# Tuning a minibinder against a Serratia DinI family protein

A phenylalanine in a surface loop is the landmark of this site on the target, a DinI family protein from Serratia. The site also includes a valine, tyrosine and proline at the end of a helix, along with several acidic residues. The binder is an 85-residue miniprotein that lays its first helix across this surface.

Target sequence: MNIQIKVDNNLFDNLSEKAREAMLDELQTRVHEVYPASHLTVIAGLNDKTEIVASDFFNDVEAKLTVQEIVDDVILHGHWRNA

Starting binder: SAIAEFRIKRDNRLLLIKYISLLQHLYKQMPKMKLSDAIDEFNEIVAGFEKALSDSILSKAEKQEQLAEFEKAAGLVREKMREAA

The predicted pose of the binder on its target:
């Protein structure tokens, strides 16, 4: 079960190292609450929007949509924004 | 309220997804495990889901729907255990 989050390039480039670390920690916490056995990778994306790649699940489409919902919530309302 | 109801449905859907993902992980790890260890882990996952579902504030009908979906995934794991026996 593998999850890759390609973070919006503009967002990622404009964050301090401390904010990037806080966002990564929050994403790992939130994703592992739902997929505790998954391997999560967070990278800087090449595009102006966040993209999710999910593989090796019983239902990859469901995993992609679930993680996209988690990521959208973290980006908009996450505690990392106070770092 | 509508907001509270939405959060309850989302949280219960995420609960089901979590426990199905644990079954999926077990299903994939079973060829590398002793059968007795796989059975123990399976029983822990089932007990964990049953406790979490019992603690939820869903209706009896909603709990039965959640259990039915969980049991489909659990059935795949049980079949794999029977093949390994």
């Amino acid at each position: 079960m593998n999850i890759q989050i390609k973070v919006d390039n503009n967002l990622f480039d404009n964050l301090s190292e401390k904010a990037r670390e806080a966002m990564l920690d929050e994403l790992q916490t939130r994703v592992h609450e739902v997929y505790p056995a998954s391997h999560l990778t967070v990278i800087a994306g090449l595009n102006d929007k966040t993209e999710i790649v999910a593989s090796d699940f019983f239902n990859d489409v469901e995993a992609k949509l679930t993680v996209q919902e988690i990521v959208d919530d973290v980006i908009l309302h996450g505690h990392w924004r106070n770092a | 309220s509508a907001i509270a109801e939405f959060r309850i449905k989302r949280d219960n859907r995420l609960l089901l997804i979590k426990y199905i993902s644990l079954l999926q992980h077990l299903y994939k790890q079973m060829p590398k495990m002793k059968l007795s260890d796989a059975i123990d882990e399976f029983n822990e996952i089932v007990a964990g889901f049953e406790k979490a579902l019992s603690d939820s504030i869903l209706s009896k009908a909603e709990k039965q729907e959640q259990l039915a979906e969980f049991e489909k995934a659990a059935g795949l794991v049980r079949e794999k255990m029977r093949e390994a026996a």

All structures and binding outcomes here are computed predictions, not measurements. Each mutant is made from the best design so far and compared with it.

## Ser21→Phe

Ser21, in the binder's first helix, hydrogen-bonds to the backbone of target Val34 and rests against Tyr35. The Ser21→Phe mutant's predicted binding falls far below that of the starting design. No reliable pose emerges, probably because the ring cannot make serine's hydrogen bond and needs much more room.

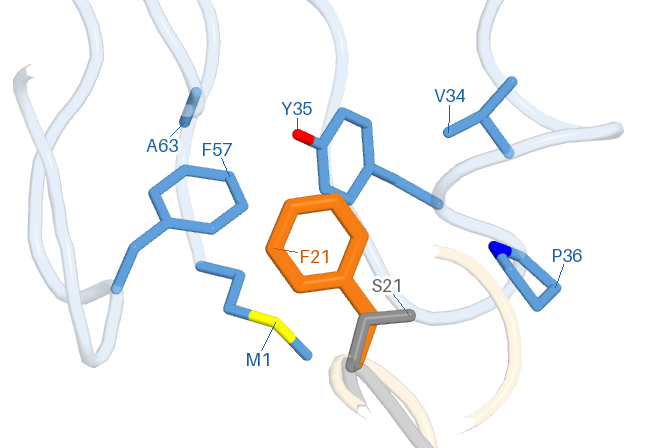
Ser21→Phe laid onto the earlier pose near target Val34, Tyr35 and Pro36, with the old side chain gray, the new one orange and target residues blue. Dashes in these pictures mark polar contacts in a single prediction; some don't hold up in repeat predictions, and the text doesn't count them.

## Leu14→Gly

Two turns back along the helix, binder Leu14 lies against target Val34. When Leu14→Gly is introduced, predicted binding is greatly weakened, and the binder's placement becomes uncertain. Glycine removes a hydrophobic contact and makes a helix more flexible, and either effect could be responsible.

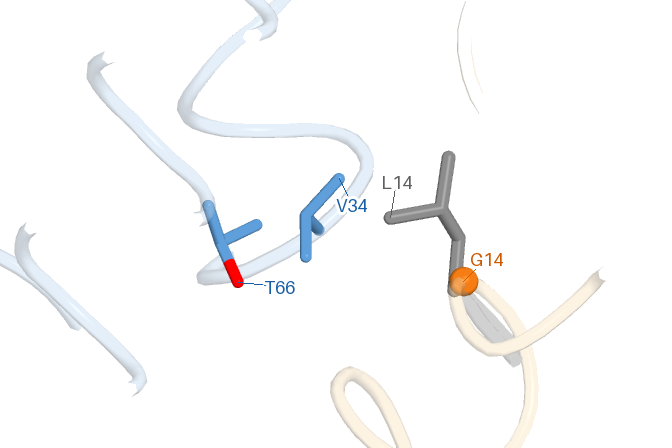
Leu14→Gly beside target Val34 and Thr66.

## Gln24→Leu

Binder Gln24 sits against target Met1, Phe57 and Phe58 and hydrogen-bonds to the backbone of Asp56 and Phe58. With Gln24→Leu, the binder is predicted to grip the target far worse. The complex cannot be modelled with confidence. Leucine looks suited to those nonpolar neighbors, but it likely leaves the loop's backbone without a polar partner.

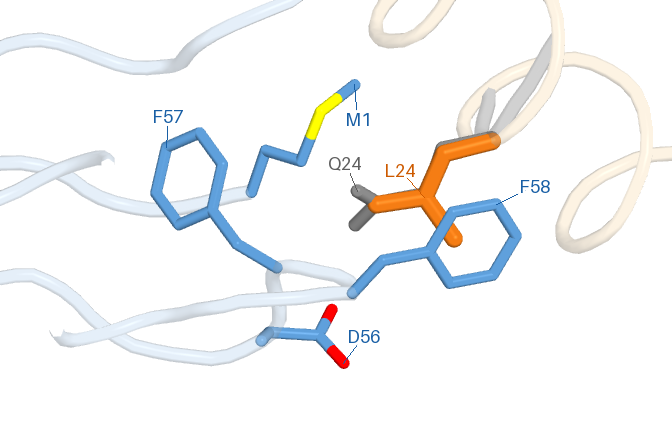
Gln24→Leu laid onto the earlier pose, with target Met1, Asp56, Phe57 and Phe58.

## Ser21→Gly

This mutation removes the side chain of binder Ser21, which meets target Tyr35 and the Val34 backbone. In predicted binding, the Ser21→Gly mutant badly underperforms the starting design, and it has no dependable pose. Glycine cannot crowd anything, so the likely costs are a missing hydroxyl and a looser helix.

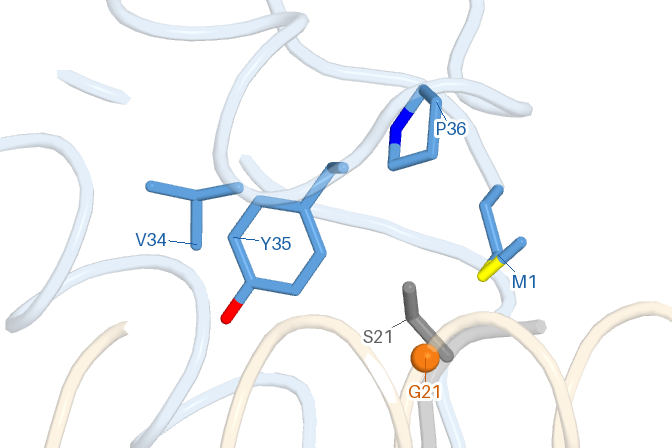
Ser21→Gly near target Val34, Tyr35 and Pro36.

## Gln24→Asp

A shorter, acidic side chain replaces binder Gln24, which touches target Met1 and the loop from Asp56 to Phe58. When Gln24→Asp is introduced, predicted binding is greatly improved, and this becomes the best design so far.

Asp24 stays against target Met1, Phe57 and Phe58 and keeps the hydrogen bond to the Phe58 backbone. The bond to the Asp56 backbone disappears, as does binder Lys28's salt bridge to Asp56. Those losses do not explain a gain, though a compact carboxylate may be a better partner for a backbone NH.

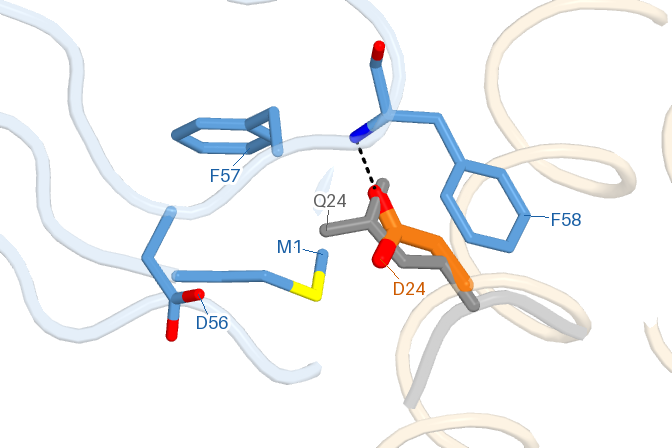
Gln24→Asp among target Met1, Asp56, Phe57 and Phe58.

## Asp24→Trp

The binder's new Asp24, bonded to the backbone of target Phe58, gives way to a large aromatic residue. With Asp24→Trp, the binder is expected to grip the target about the same, so Asp24 stays.

Trp24 still contacts target Met1, Phe57 and Phe58, but hydrogen-bonds to the Asp56 backbone. Elsewhere, binder Phe6 meets target Glu69, binder Arg7 pairs with target Asp73, and binder Arg10 nears the like-charged target Arg30. Binder Ser21 loses its hydrogen bond, and binder Tyr27 leaves target Phe58. The gains and losses may roughly cancel.

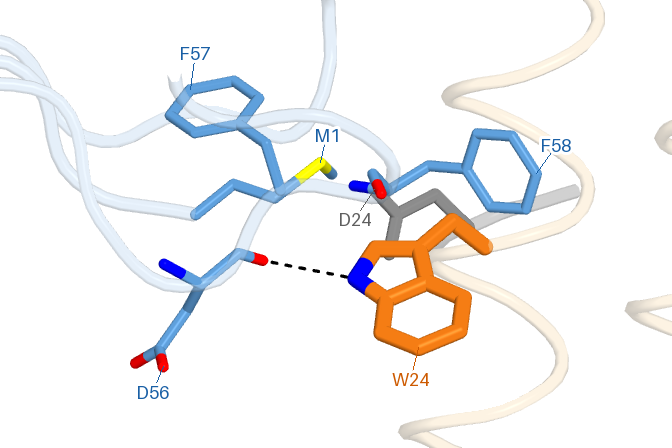
Asp24→Trp among target Met1, Asp56, Phe57 and Phe58.

## Lys18→Phe

Lys18, in the binder's first helix, leans on target Val34. The Lys18→Phe mutant's predicted binding outperforms that of the best design so far, and the mutation is carried forward with Asp24. Phe18 keeps the Val34 contact and also reaches target Pro36. A broad, uncharged ring probably covers this nonpolar patch better than a flexible lysine.

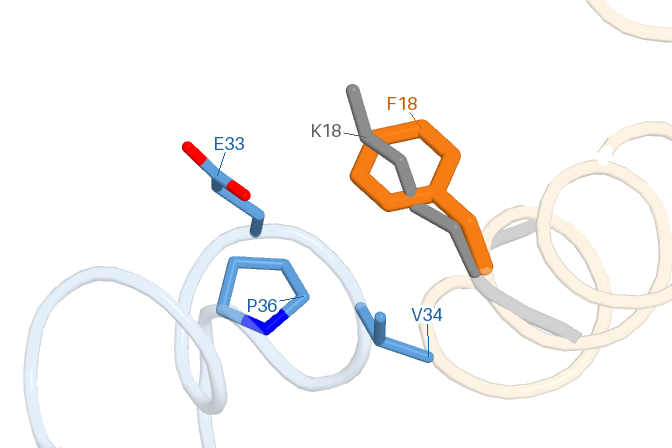
Lys18→Phe beside target Glu33, Val34 and Pro36.

## Ile17→Ala

Next door, binder Ile17 contacts target Val34, Tyr35 and Glu62. When Ile17→Ala is introduced, predicted binding is left essentially unchanged, and Ile17 is retained. Alanine only grazes target Val34, Tyr35 and Thr66, while binder Leu14 gains a contact with target Ile70 that may compensate. A residue can look central without being essential.

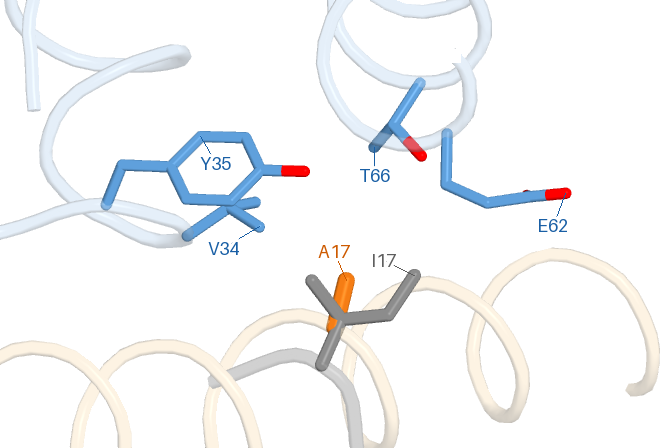
Ile17→Ala near target Val34, Tyr35, Glu62 and Thr66.

## Leu22→His

In the best design so far, binder Leu22 just brushes target Pro36. With Leu22→His, the binder is predicted to grip the target far worse. Histidine makes the same light touch, so the contacts do not explain the drop. Leucine may instead matter to the binder's own fold.

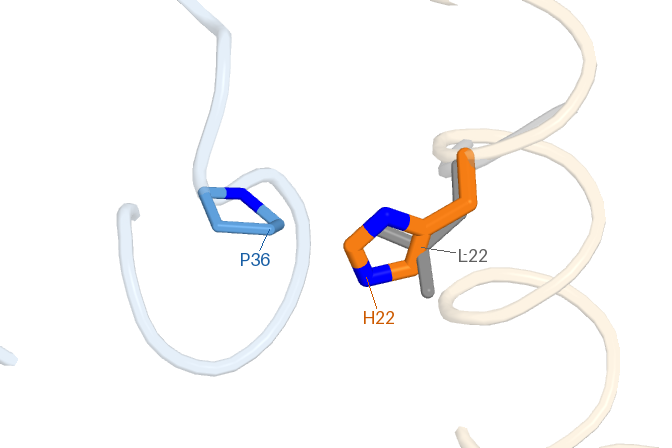
Leu22→His beside target Pro36.

## His25→Arg

His25, a turn farther along the binder's first helix, rests on target Met1 and Ala37. The His25→Arg mutant underperforms the best design so far in computed binding. Arginine touches the same residues, leaving the cause unclear, but a long, charged side chain may suit these nonpolar partners less than a compact ring.

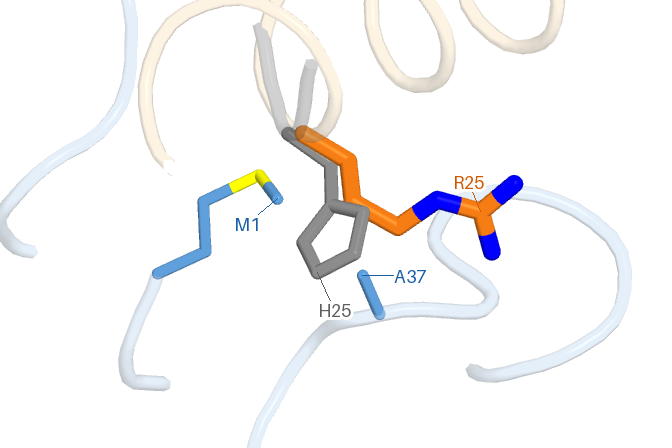
His25→Arg with target Met1 and Ala37.

## Leu76→Gly

Leu76 reaches from the binder's third helix to target Phe58. When Leu76→Gly is introduced, predicted binding is sharply weakened, with no convincing bound arrangement. Removing leucine probably takes away part of the ring's hydrophobic seat and may also destabilize the helix.

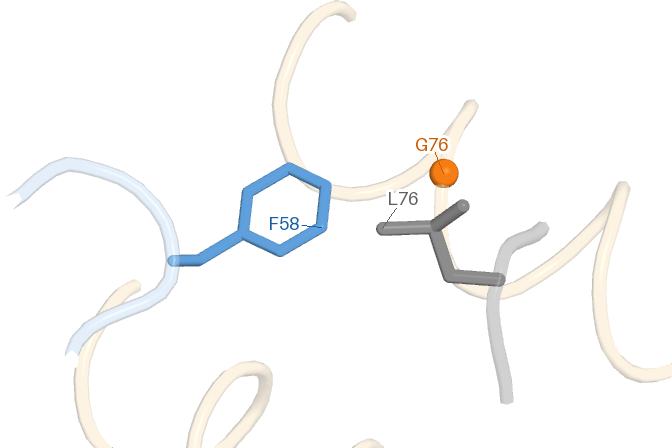
Leu76→Gly beside target Phe58.

## Ser21→Val

Here a small, branched side chain replaces binder Ser21 against target Tyr35 and the Val34 backbone. With Ser21→Val, the binder's predicted grip is far poorer, and its pose is unresolved. Valine, glycine and phenylalanine differ widely in size but all lack a hydroxyl, which points to serine's hydrogen bond as the shared loss.

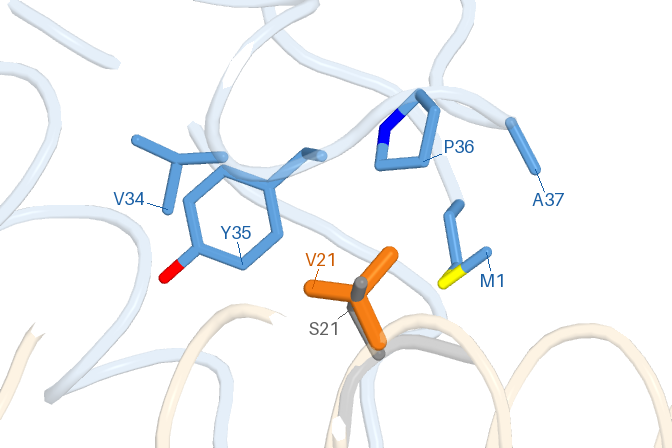
Ser21→Val laid onto the earlier pose, with target Val34, Tyr35, Pro36 and Ala37.

## Lys28→Arg

Binder Lys28, late in the first helix, contacts target Met1 and Asp56 and hydrogen-bonds to the Asp56 backbone. The Lys28→Arg mutant's predicted binding falls short of the best design so far.

Arginine keeps those interactions and adds packing and a backbone hydrogen bond with target Phe57. Binder Ile17 gains target Thr66, while binder His25 loses target Met1. The larger side chain may disturb its neighbors, although the contacts alone give no clear reason for the decline.

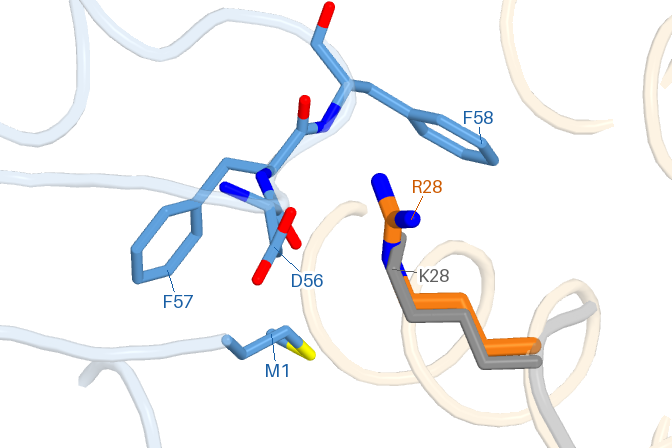
Lys28→Arg near target Met1, Asp56, Phe57 and Phe58.

## Phe18→Val

Binder Phe18 spans target Val34 and Pro36. When Phe18→Val is introduced, modelled binding is greatly weakened. Valine touches Val34 but misses Pro36, and binder Arg10 picks up a contact with target Glu69. Since lysine also missed Pro36, reach seems to matter here beyond simply being hydrophobic.

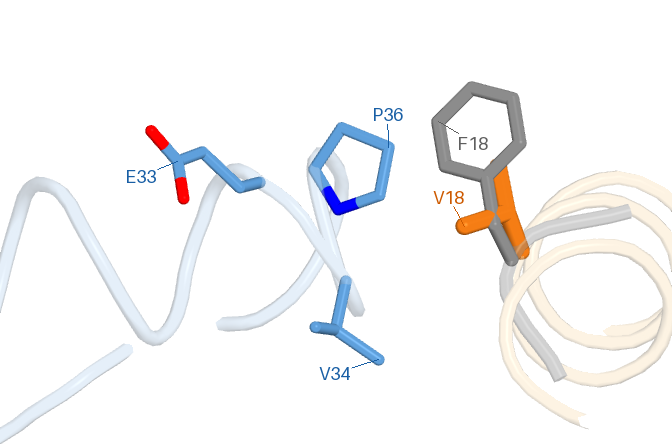
Phe18→Val beside target Glu33, Val34 and Pro36.

## Asp24→Ile

Binder Asp24 nestles against target Met1, Phe57 and Phe58, bonding to the Phe58 backbone. With Asp24→Ile, the binder is expected to grip far worse, and it cannot be placed reliably. This echoes leucine. Glutamine, aspartate and tryptophan each hydrogen-bond to the target loop, so the purely aliphatic side chains probably suffer from being unable to do so.

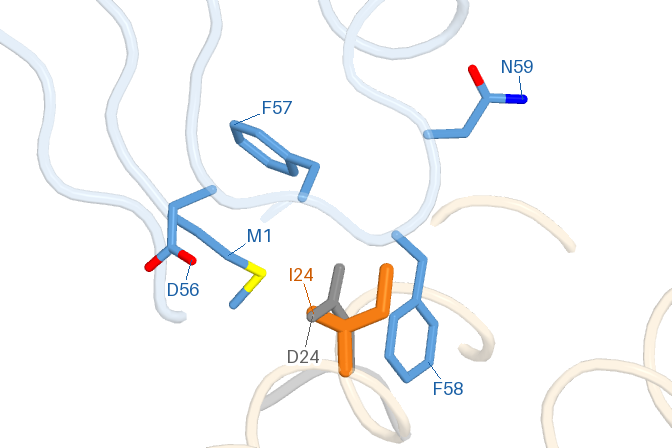
Asp24→Ile laid onto the earlier pose, with target Met1, Asp56, Phe57 and Phe58.

## Ala73→Gln

Ala73, in the binder's third helix, sets its methyl group against target Phe58. The Ala73→Gln mutant's predicted binding trails the best design so far by a wide margin. No trustworthy pose results. A longer, polar side chain likely intrudes on the space the ring occupies.

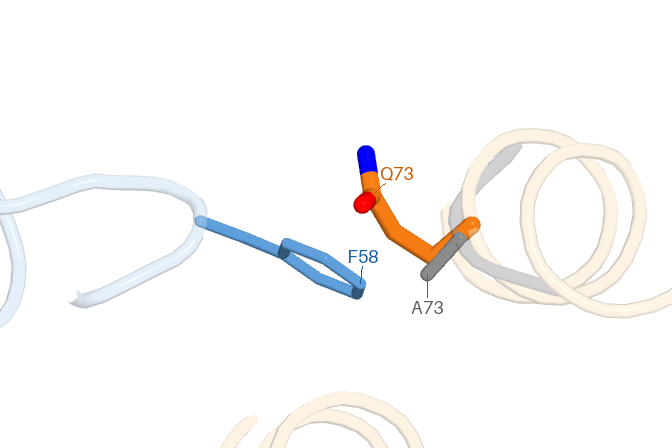
Ala73→Gln laid onto the earlier pose beside target Phe58.

## Glu69→Lys

The binder's own Glu69, also in the third helix, lies close to another negative charge, target Glu62. When Glu69→Lys is introduced, predicted binding is improved, and the mutation joins Phe18 and Asp24 in the best design so far.

Lys69 lies against target Glu62 and forms a salt bridge with it, so turning repulsion into attraction is the likely benefit. Other contacts shift too. Binder Arg13 moves its salt bridge from target Glu62 to target Glu69, and binder Arg10 pairs with target Asp73 while approaching the positive Arg30. Binder Ile17 and His25 lose touch with target Glu62 and Met1, respectively.

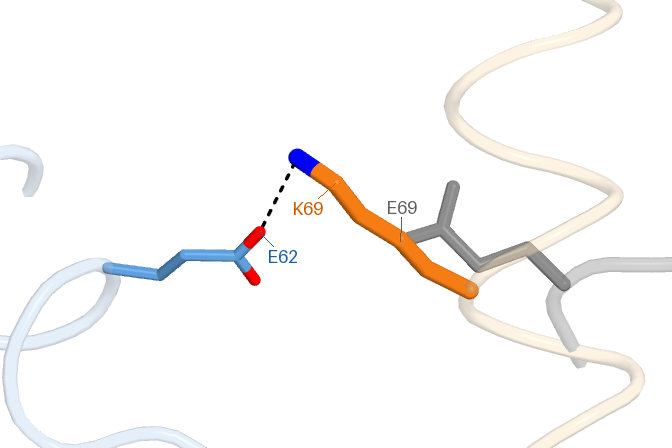
Binder Glu69→Lys beside target Glu62.

## Tyr27→Pro

Tyr27, in the binder's first helix, lies against target Phe58. With Tyr27→Pro, the binder is predicted to grip the target far worse, and no well-defined complex emerges. Proline removes the aromatic ring and lacks the backbone NH that a helix relies on, so it probably harms both the contact and the structure behind it.

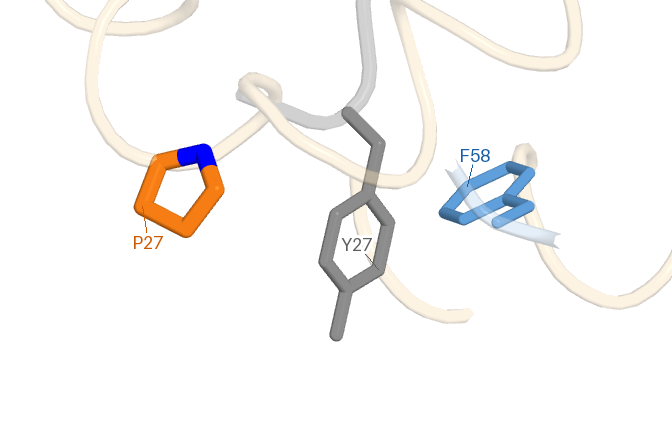
Tyr27→Pro laid onto the earlier pose beside target Phe58.

## What this target wants from a binder

The best design overall carries Lys18→Phe, Gln24→Asp and Glu69→Lys. Its predicted binding is far better than that of the start, and its interface is modelled with confidence.

Final binder: SAIAEFRIKRDNRLLLIFYISLLDHLYKQMPKMKLSDAIDEFNEIVAGFEKALSDSILSKAEKQEQLAKFEKAAGLVREKMREAA

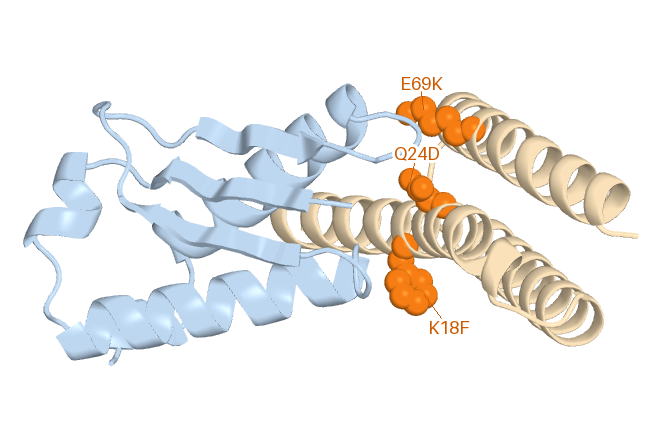
The whole final complex, with the target pale blue, the binder pale orange and side chains that differ from the start shown as orange spheres.

The predictions favor a first helix that offers hydrogen bonds to the target's backbone amid nonpolar packing. That means serine at binder position 21, facing target Val34, and a hydrogen-bonding side chain at 24, facing the Phe58 loop, where aspartate and tryptophan fare about equally. Over target Val34 they favor leucine at 14 and a ring at 18 that extends to Pro36, while position 17 tolerates alanine.

Around target Phe58, the favored arrangement is aromatic Tyr27, small Ala73 and hydrophobic Leu76 from the binder. Opposite target Glu62, a positive charge is preferred at binder position 69. Binder Leu22, His25 and Lys28 each fare better than the one replacement tried.

The predictions argue against glycine or proline at the helical contacts tested, aliphatic residues at 24, a short side chain at 18, added bulk at 21 or 73, and an acidic residue facing target Glu62.